An aspartate on one helix of the target, a DUF3077 domain-containing protein from Pseudomonas, marks this site: the starting antibody Fv meets it with neighbouring arginines from CDR-H3. Every structure and outcome here comes from computational modelling, and none has been tested at the bench.

Target sequence: MSKSRRDRFAYLLPSDTPPKTAKLLAKVYMDIQLIGLQPTISMAGTQHSMTLGYVTAMHDAGLIDAETWRGLLDDIVAASEARKRADCA

Starting Fv: VH: QVQLVQSGAEVKKPGASVKVSCKAFGYNFLKYPIHWVRQAPGQGLEWVGWIKMNNGKTNYAQKFQGRVTMTRDTSISTAYMELSRLRSDDTAVYYCARHRRPVSIGVAFAYWGQGTMVTVSS VL: DIQMTQSPSSVSASVGDRVTIACRASQSIEFELNWYQQRPGKAPQLLIYAANILHSGVPSRFSGSGSGTDFTLTINSLQPEDFATYYCQQDYSDSLTFGGGTKLEIK

Modelled complex:
């Protein structure tokens, strides 16, 4: 297992980001990647919805601000579009 | 619209120093580090380091430790890279770059300055 | 540092061809690989991030694949504007590194 994404991301986060929030964001990154790894578009759609719910809960709990939340939503959409494109090629 | 605008070309003698600037537009300068990447003529890309704008913290590639200094002036949204004790093999185009937003699936350089040619010749 | 090895160093192809460019990391970088296009005299432009996700505005004829150590960039149906140099780059490590580049030339 590589170094945690939290440790590799540290220089990108605001200096006051709590360690537990950084750990949750590392999980979000992995979950977005999983969208692109799904064997079918249907399974990618399921992962998309689960990841969307996760980041929205983080925002509702005050762990990430609205700008970060919107950006992660964009990443989720981009990963889903990349997965769809792979089937249509 | 995010834009990075760099200072003009420089010609230097070996042993001198050069300081390249990169002025940022169209985003919150404090939220993103600036990276520096260079490219010698006819060669590939080489990462030099980054500087965080909010606190000035830096991380330099080992090859440049002791010769490079990165700074910023947040009042004019400008990052700087200074390279000292120049050698002829420091001749390169020096780019500043900003990654995609910090909390993101991919940390890739989406925005690049136009490049600054630094020529080191006897 | 993580070494990134691109192959081939150059390739000649015709408009309409399909081209595949390889990038190998000296250790696992999971999915943390990016692809850039650089036209002569211009700054690099981001094509693909996170191994397989197209950057906004990049044509769908570009695609990326791979994970771990072995990655590919594929260009379907080459266009005249695709003749450029392509670089892979890892952001897995705190010390970022680029591949040596692959020059795509018109045959």
């Amino acid at each position: 297992m590589s170094k945690s994404r939290r440790d590799r991301f540290a220089y990108l986060l605001p200096s006051d980001t709590p360690p537990k929030t950084a750990k949750l964001l590392a999980k979000v990154y992995m979950d977005i990647q999983l969208i692109g790894l799904q064997p079918t578009i249907s399974m990618a759609g399921t992962q998309h919805s689960m990841t969307l719910g996760y980041v929205t809960a983080m925002h509702d709990a005050g762990l990430i601000d609205a700008e970060t939340w919107r950006g992660l939503l964009d990443d989720i959409v981009a990963a889903s579009e990349a997965r769809k494109r792979a089937d249509c090629a | 619209q995010v834009q990075l605008v760099q200072s003009g070309a420089e010609v230097k003698k070996p042993g001198a120093s050069v300081k390249v600037s990169c002025k940022a537009f169209g985003y919150n300068f404090l939220k993103y580090p600036i990276h520096w990447v260079r490219q010698a003529p006819g060669q590939g890309l080489e990462w030099v380091g980054w500087i965080k704008m909010n606190n000035g913290k830096t991380n330099y590639a080992q090859k440049f430790q002791g010769r490079v200094t990165m700074t910023r002036d947040t009042s004019i949204s400008t990052a700087y890279m200074e390279l000292s004790r120049l050698r002829s093999d420091d001749t390169a185009v020096y780019y500043c770059a900003r990654h995609r937003r910090p909390v993101s699936i991919g940390v890739a350089f989406a925005y690049w300055g136009q490049g600054t040619m630094v020529t080191v010749s006897s | 540092d993580i070494q990134m090895t691109q192959s081939p160093s150059s390739v000649s192809a015709s408009v309409g061809d399909r081209v595949t460019i390889a990038c190998r990391a000296s250790q696992s970088i999971e999915f943390e690989l990016n692809w850039y296009q650089q036209r002569p005299g211009k700054a690099p432009q981001l094509l693909i991030y996170a191994a397989n996700i197209l950057h906004s505005g990049v044509p769908s004829r570009f695609s990326g694949s791979g994970s771990g150590t072995d990655f590919t960039l594929t260009i379907n149906s080459l266009q005249p504007e695709d003749f450029a140099t392509y670089y892979c780059q890892q952001d897995y490590s705190d010390s970022l590194t680029f591949g040596g580049g692959t020059k795509l030339e018109i045959k």

Numbering runs sequentially along each chain. Antibody residues are marked heavy or light, and unmarked residues, such as that aspartate, Asp75, belong to the target. Each round modifies the reference, meaning the best design so far.

Round 1 tests heavy W50I/I105V. Heavy Trp50 in CDR-H2 rests against Tyr11, while heavy Ile105 in CDR-H3 contacts Tyr29, Ile32, Gln33 and Asp75 and hydrogen-bonds through its backbone to Arg5 and Asp75. The pair underperforms the starting design in silico and is dropped. Heavy Ile50 still reaches Tyr11, but heavy Val105 loses Gln33 and the backbone bonds. Both substitutions remove nonpolar surface, so either could be responsible.

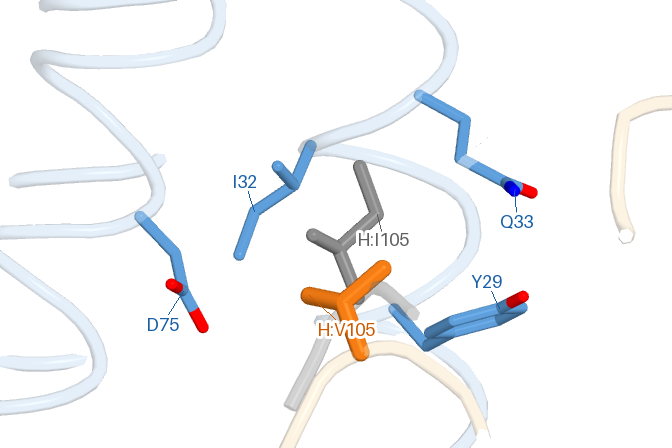
Heavy I105V beside Tyr29, Ile32, Gln33 and Asp75, with the old side chain gray, the new one orange and target residues blue. Here and below, any dashes link polar atoms that lie close in one sampled model; the text counts only contacts that most of the models share.

Round 2 makes light I53M/D94K. Light Ile53 in CDR-L2 lies on Ala78 and Ala79, and light Asp94 in CDR-L3 only grazes Arg8. Predicted affinity increases, and this design becomes the reference. Light Met53 keeps the alanines and extends to Ile32, whereas light Lys94 finds no steady partner. Light Tyr49 also settles against Asp75, although heavy Ile105 loses its backbone bonds. Methionine's flexible reach may suit this nonpolar patch, but its effect cannot be separated from the charge reversal.

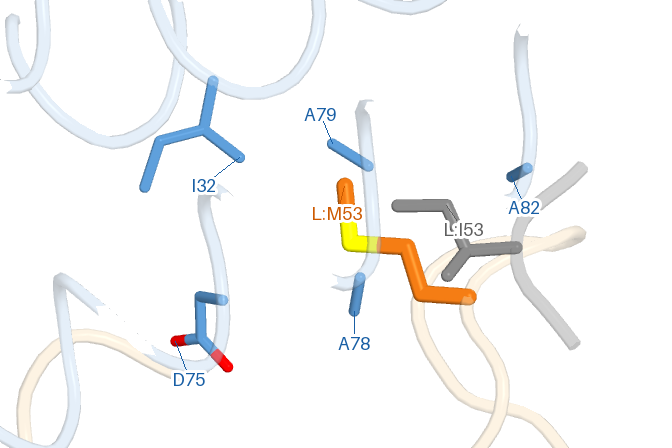
Light I53M with Ile32, Asp75, Ala78, Ala79 and Ala82.

Round 3 tries heavy I105F, where the isoleucine now leans on Tyr29. Computed binding is essentially unchanged, and the reference stays. The phenylalanine only brushes Tyr29, suggesting that the larger ring finds no useful extra packing.

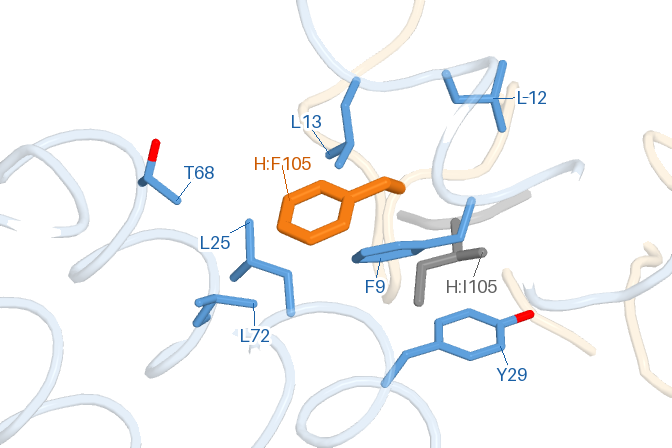
Heavy I105F amid target residues including Phe9, Leu25, Tyr29 and Leu72.

Round 4 introduces heavy P33H in CDR-H1, where the proline has no lasting target contact in the reference. The substitution is predicted to improve binding and is kept. The histidine sits against Leu12, and new polar contacts join heavy Lys31 to Glu67, heavy Lys52 to the Tyr11 backbone and heavy Arg101 to the Gly71 backbone. The gain belongs to this one substitution, plausibly because the imidazole spans a gap that proline leaves open.

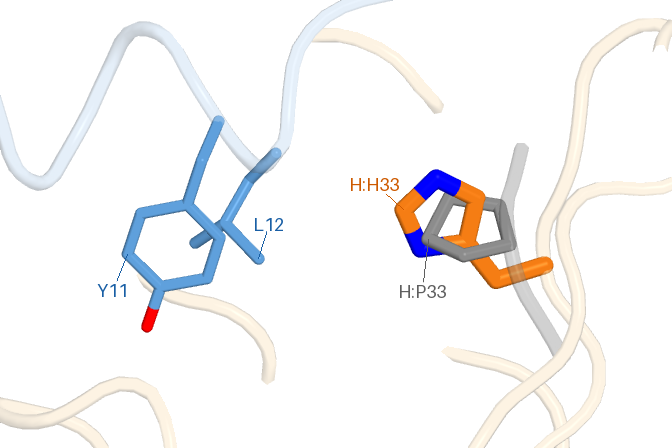
Heavy P33H next to Tyr11 and Leu12.

Round 5 makes light M53Y, replacing the methionine that covers Ala78 and Ala79. Computed binding goes down, so methionine stays. The tyrosine touches those alanines and Ile32, but heavy Arg101 swaps its salt bridge from Asp75 to Asp74 and heavy Lys52 releases the Tyr11 backbone. A rigid ring against the helix may shift how the whole Fv sits.

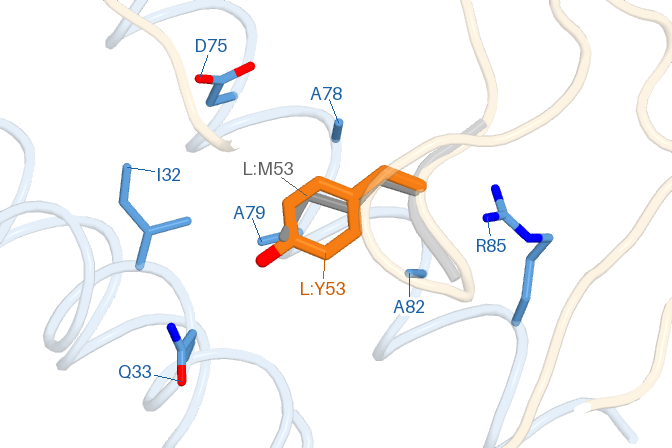
Light M53Y with nearby residues including Ile32, Ala78, Ala79 and Ala82.

Round 6 tests heavy K31Y/S104Y. Heavy Lys31 in CDR-H1 forms salt bridges with Asp65 and Glu67, and heavy Ser104 in CDR-H3 skims Phe9 and Asp75. The variant underperforms in silico and is set aside. Heavy Tyr31 exchanges the salt bridges for contact with Pro14. Heavy Tyr104 nestles among Phe9, Leu13, Leu25, Tyr29 and their neighbours, while heavy Ile105 leaves Ile32. Lost charge pairing or a displaced loop could outweigh even this broad new packing.

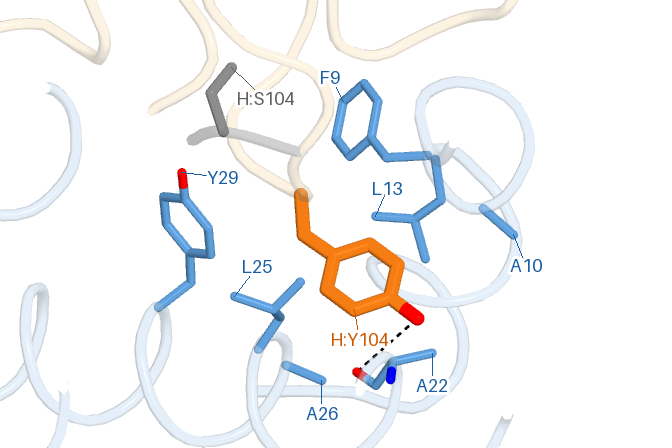
Heavy S104Y near Phe9, Leu13, Leu25 and Tyr29, with the old binder overlaid on the new pose.

Round 7 combines heavy P102W/light F31L. The CDR-H3 proline lightly contacts Leu12, Leu13 and Pro14, and the CDR-L1 phenylalanine rests on Gln33 and Leu37. Predicted affinity decreases, and neither is retained. The tryptophan presses more fully on the proline's partners and the leucine keeps the phenylalanine's, but heavy Lys52 and heavy Asn54 lose their hydrogen bonds to the Tyr11 backbone and Ser15. The bulky indole may push this target segment away from CDR-H2, though the smaller leucine could also cost something.

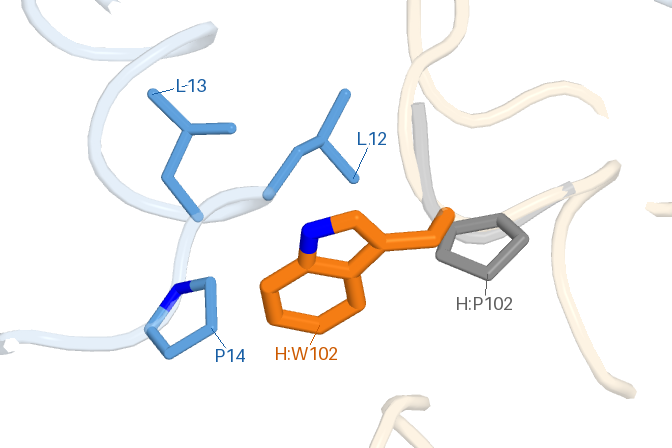
Heavy P102W beside Leu12, Leu13 and Pro14.

Round 8 pairs heavy V103N/light K94D. The CDR-H3 valine contacts Leu13, Leu25 and Thr68, and the lysine now lies against Tyr11. Together they are predicted to impair binding, leaving the reference as it is. Heavy Asn103 gives up Leu13 but hydrogen-bonds to Thr68 and, through its backbone, to Tyr29. Light Asp94 pairs with Lys3 instead of touching Tyr11. Placing an amide among leucines may be costly, as may uncovering Tyr11.

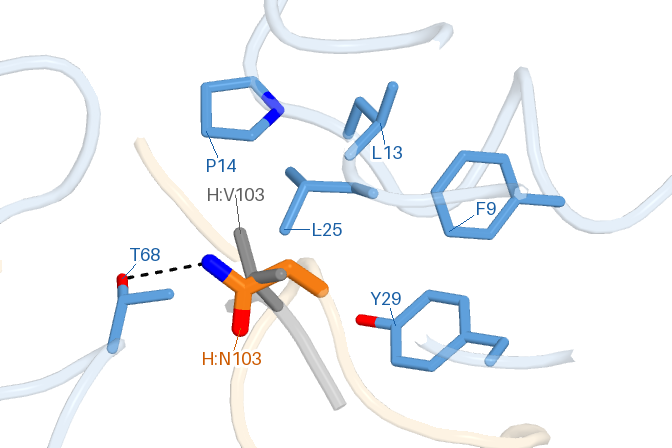
Heavy V103N with Phe9, Leu13, Pro14, Leu25, Tyr29 and Thr68.

Round 9 makes heavy S104A/light N52E. The serine has only glancing contact with Phe9 and Asp75, and the CDR-L2 asparagine sits on Ala82. Computed binding goes down, and both are discarded. Heavy Ala104 gains a backbone hydrogen bond to Tyr29 as light Glu32 loses its bond to that residue. Light Glu52 stays on Ala82 without forming a salt bridge, so an unpaired charge is one possible cause.

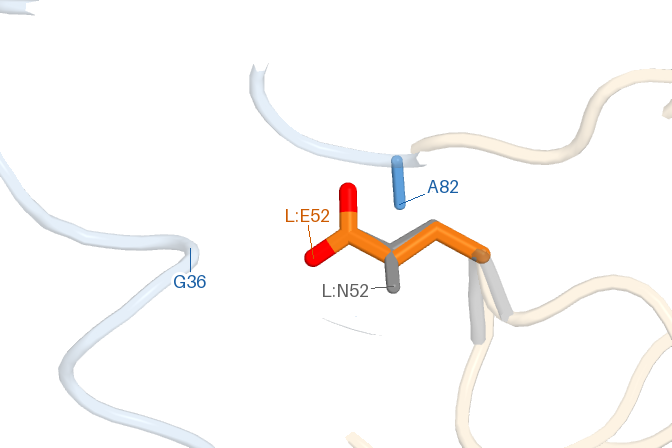
Light N52E near Gly36 and Ala82.

Round 10 turns to the framework with light Y49N. This tyrosine both lies against Asp75 and hydrogen-bonds to it. Predicted affinity decreases, so the tyrosine remains. The asparagine makes no consistent target contact, and heavy Tyr32 loses its hydrogen bond to Glu67. Although asparagine can donate a hydrogen bond, it is probably too short to deliver one here.

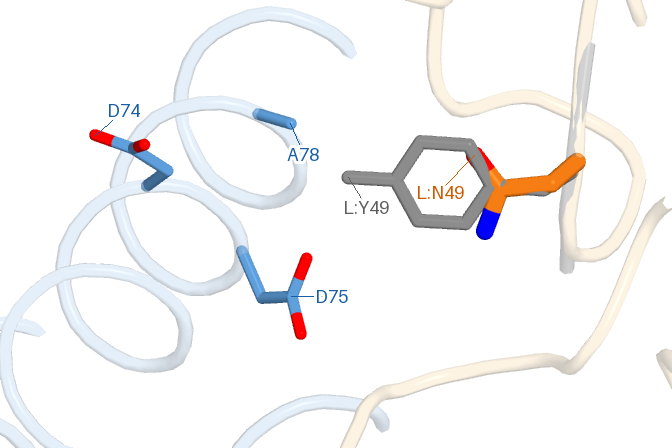
Light Y49N with Asp74, Asp75 and Ala78.

Round 11 tests light Y49N/L54Q, again replacing the tyrosine on Asp75 along with a CDR-L2 leucine that just reaches Ala78 and Arg85. This combination underperforms the reference in silico and is not kept. Light Gln54 settles on Arg85 and light Met53 on Asp75, but light Asn49 remains disengaged, and CDR-H1 loses bonds to Asp65 and Glu67. The added packing apparently cannot stand in for the tyrosine.

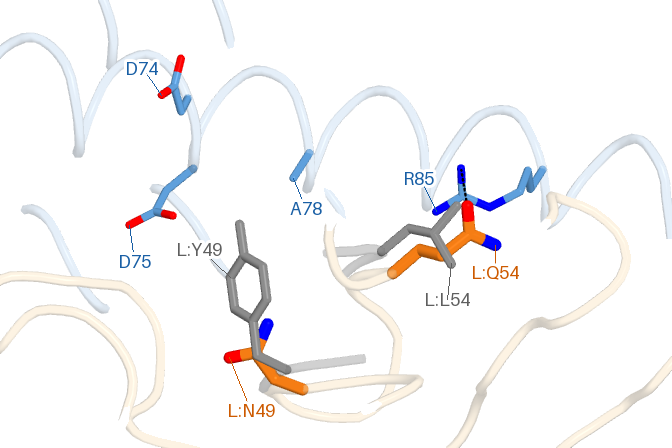
Light Y49N/L54Q alongside Asp74, Asp75, Ala78 and Arg85.

Round 12 introduces heavy N54D/V103G. Heavy Asn54 in CDR-H2 hydrogen-bonds to Ser15, and heavy Val103 touches Leu13, Leu25 and Thr68. The design outperforms the reference in silico and replaces it. Heavy Asp54 bonds to both the side chain and backbone of Ser15, heavy Asn55 also bonds to that serine, and heavy His33 engages Tyr11. Heavy Gly103 exchanges side-chain packing for a backbone hydrogen bond to Tyr29. A carboxylate is well suited to serine's hydroxyl and backbone NH, and glycine may let CDR-H3 relax, but neither is tested alone. The Tyr29 bond also appears in round 8, so it does not guarantee a gain.

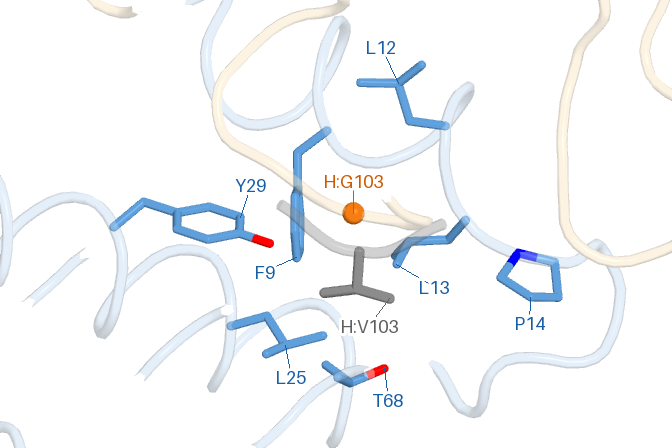
Heavy V103G among target residues including Leu13, Leu25, Tyr29 and Thr68.

Round 13 combines heavy D54F/light D91E. Heavy Asp54 holds Ser15, whereas light Asp91 in CDR-L3 has no regular target partner. Predicted affinity decreases sharply, and the reference stands. The phenylalanine scarcely meets Ser15, heavy Asn55 lets go of it, and heavy Lys52 loses the Leu13 backbone. Light Glu91 likewise lacks a steady contact. The broken CDR-H2 hydrogen-bond network is therefore the likelier cause, although an indirect light-chain effect is possible.

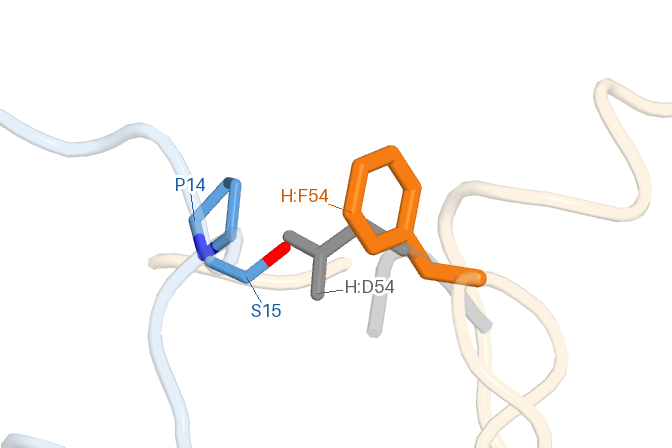
Heavy D54F next to Pro14 and Ser15.

Round 14 makes heavy R101G/light Y92F. The arginine lies over Gly71 and forms a salt bridge with Asp75, while the CDR-L3 tyrosine grazes Ser2 and Arg8. Computed binding holds about level, and the pair is not adopted. Heavy Gly101 has no stable contact, light Phe92 rests on Arg8, and light Met53 reaches Asp75. The salt bridge may be dispensable while heavy Arg100 remains, or the new packing may offset its loss.

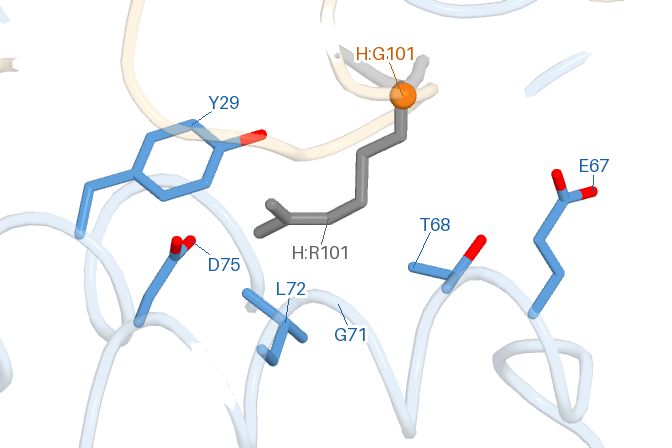
Heavy R101G with surrounding residues including Thr68, Gly71, Leu72 and Asp75.

Round 15 tests heavy K52M/R100H. The CDR-H2 lysine donates hydrogen bonds to the backbone of Tyr11 and Leu13, and the arginine pairs with Asp75. These substitutions are predicted to impair binding and are dropped. Heavy Met52 only skims the lysine's partners, and heavy His100 makes no steady contact. Methionine has no side-chain donor, and histidine is shorter than arginine and usually neutral, so either loss could explain the result.

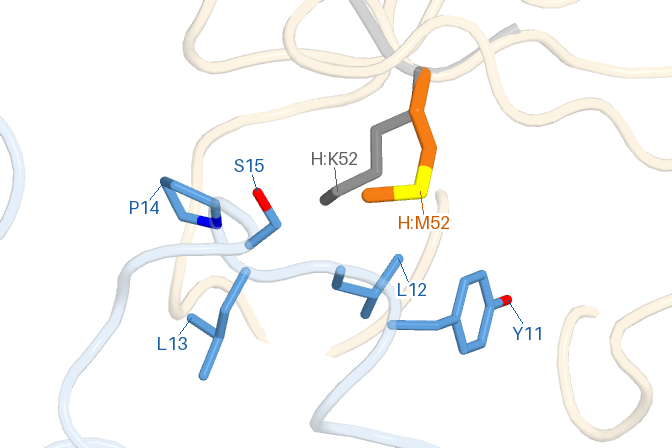
Heavy K52M beside the target stretch from Tyr11 to Ser15.

Round 16 tries heavy S104I/G106E in CDR-H3. The serine's backbone now hydrogen-bonds to Tyr29, and the glycine sits at the edge of Leu12. Computed binding goes down, so the reference is unchanged. Heavy Ile104 loses the Tyr29 bond and merely brushes Phe9, Leu12 and Asp75, while heavy Glu106 gains no partner. A branched side chain or the loss of glycine's flexibility may disturb the loop's shape.

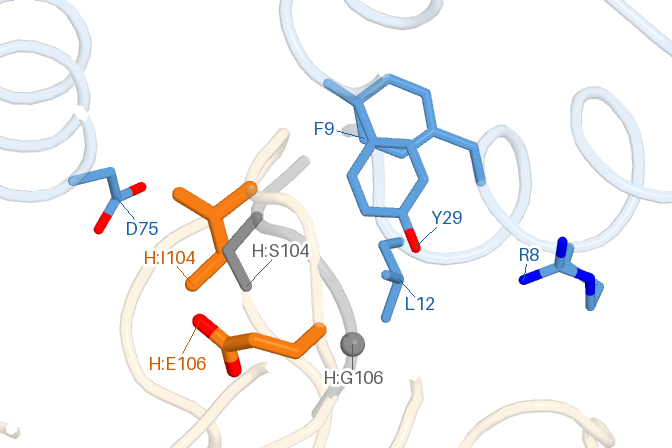
Heavy S104I/G106E with Arg8, Phe9, Leu12, Tyr29 and Asp75.

The best design is the one from round 12, carrying heavy P33H/N54D/V103G and light I53M/D94K. It far outperforms the starting Fv in silico, and its interface is predicted with confidence.

Final Fv: VH: QVQLVQSGAEVKKPGASVKVSCKAFGYNFLKYHIHWVRQAPGQGLEWVGWIKMDNGKTNYAQKFQGRVTMTRDTSISTAYMELSRLRSDDTAVYYCARHRRPGSIGVAFAYWGQGTMVTVSS VL: DIQMTQSPSSVSASVGDRVTIACRASQSIEFELNWYQQRPGKAPQLLIYAANMLHSGVPSRFSGSGSGTDFTLTINSLQPEDFATYYCQQDYSKSLTFGGGTKLEIK

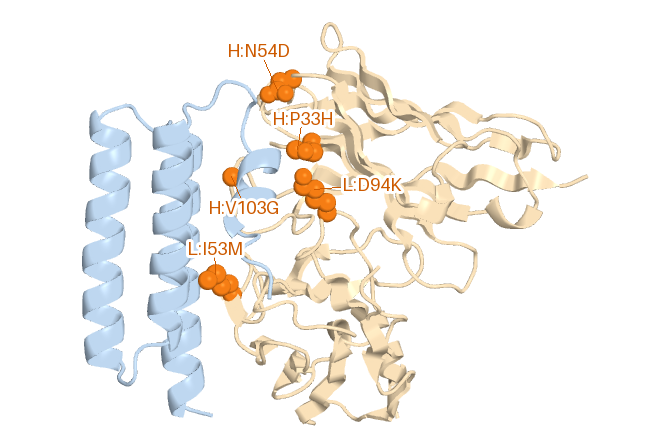
The whole final complex, with the target pale blue, the binder pale orange and side chains that differ from the start as orange spheres.

The predictions favor a binder that grips the Tyr11 to Ser15 stretch with hydrogen bonds as well as packing. That means histidine at heavy 33, a donor such as lysine at heavy 52, and aspartate at heavy 54 beside heavy Asn55, with heavy Trp50 and light Lys94 covering Tyr11. At Asp75 they favor the reach and hydroxyl of light Tyr49 together with the charge of heavy Arg100, while heavy Arg101 looks more negotiable. Flexible, nonpolar methionine at light 53 suits Ala78 and Ala79, and heavy Lys31 complements the acidic Asp65 region. Around Tyr29, the preferred CDR-H3 offers the backbone of heavy Gly103 and heavy Ser104, followed by isoleucine or phenylalanine at heavy 105.

The clearest things to avoid, by these predictions, are a short side chain at light 49 and tyrosine at light 53. Paired substitutions also argue, less directly, against phenylalanine at heavy 54, bulk at heavy 102, replacing heavy Ser104, and unpartnered acids at light 52 or heavy 106. Added packing generally fails to raise predicted affinity when it comes at the expense of the existing polar contacts.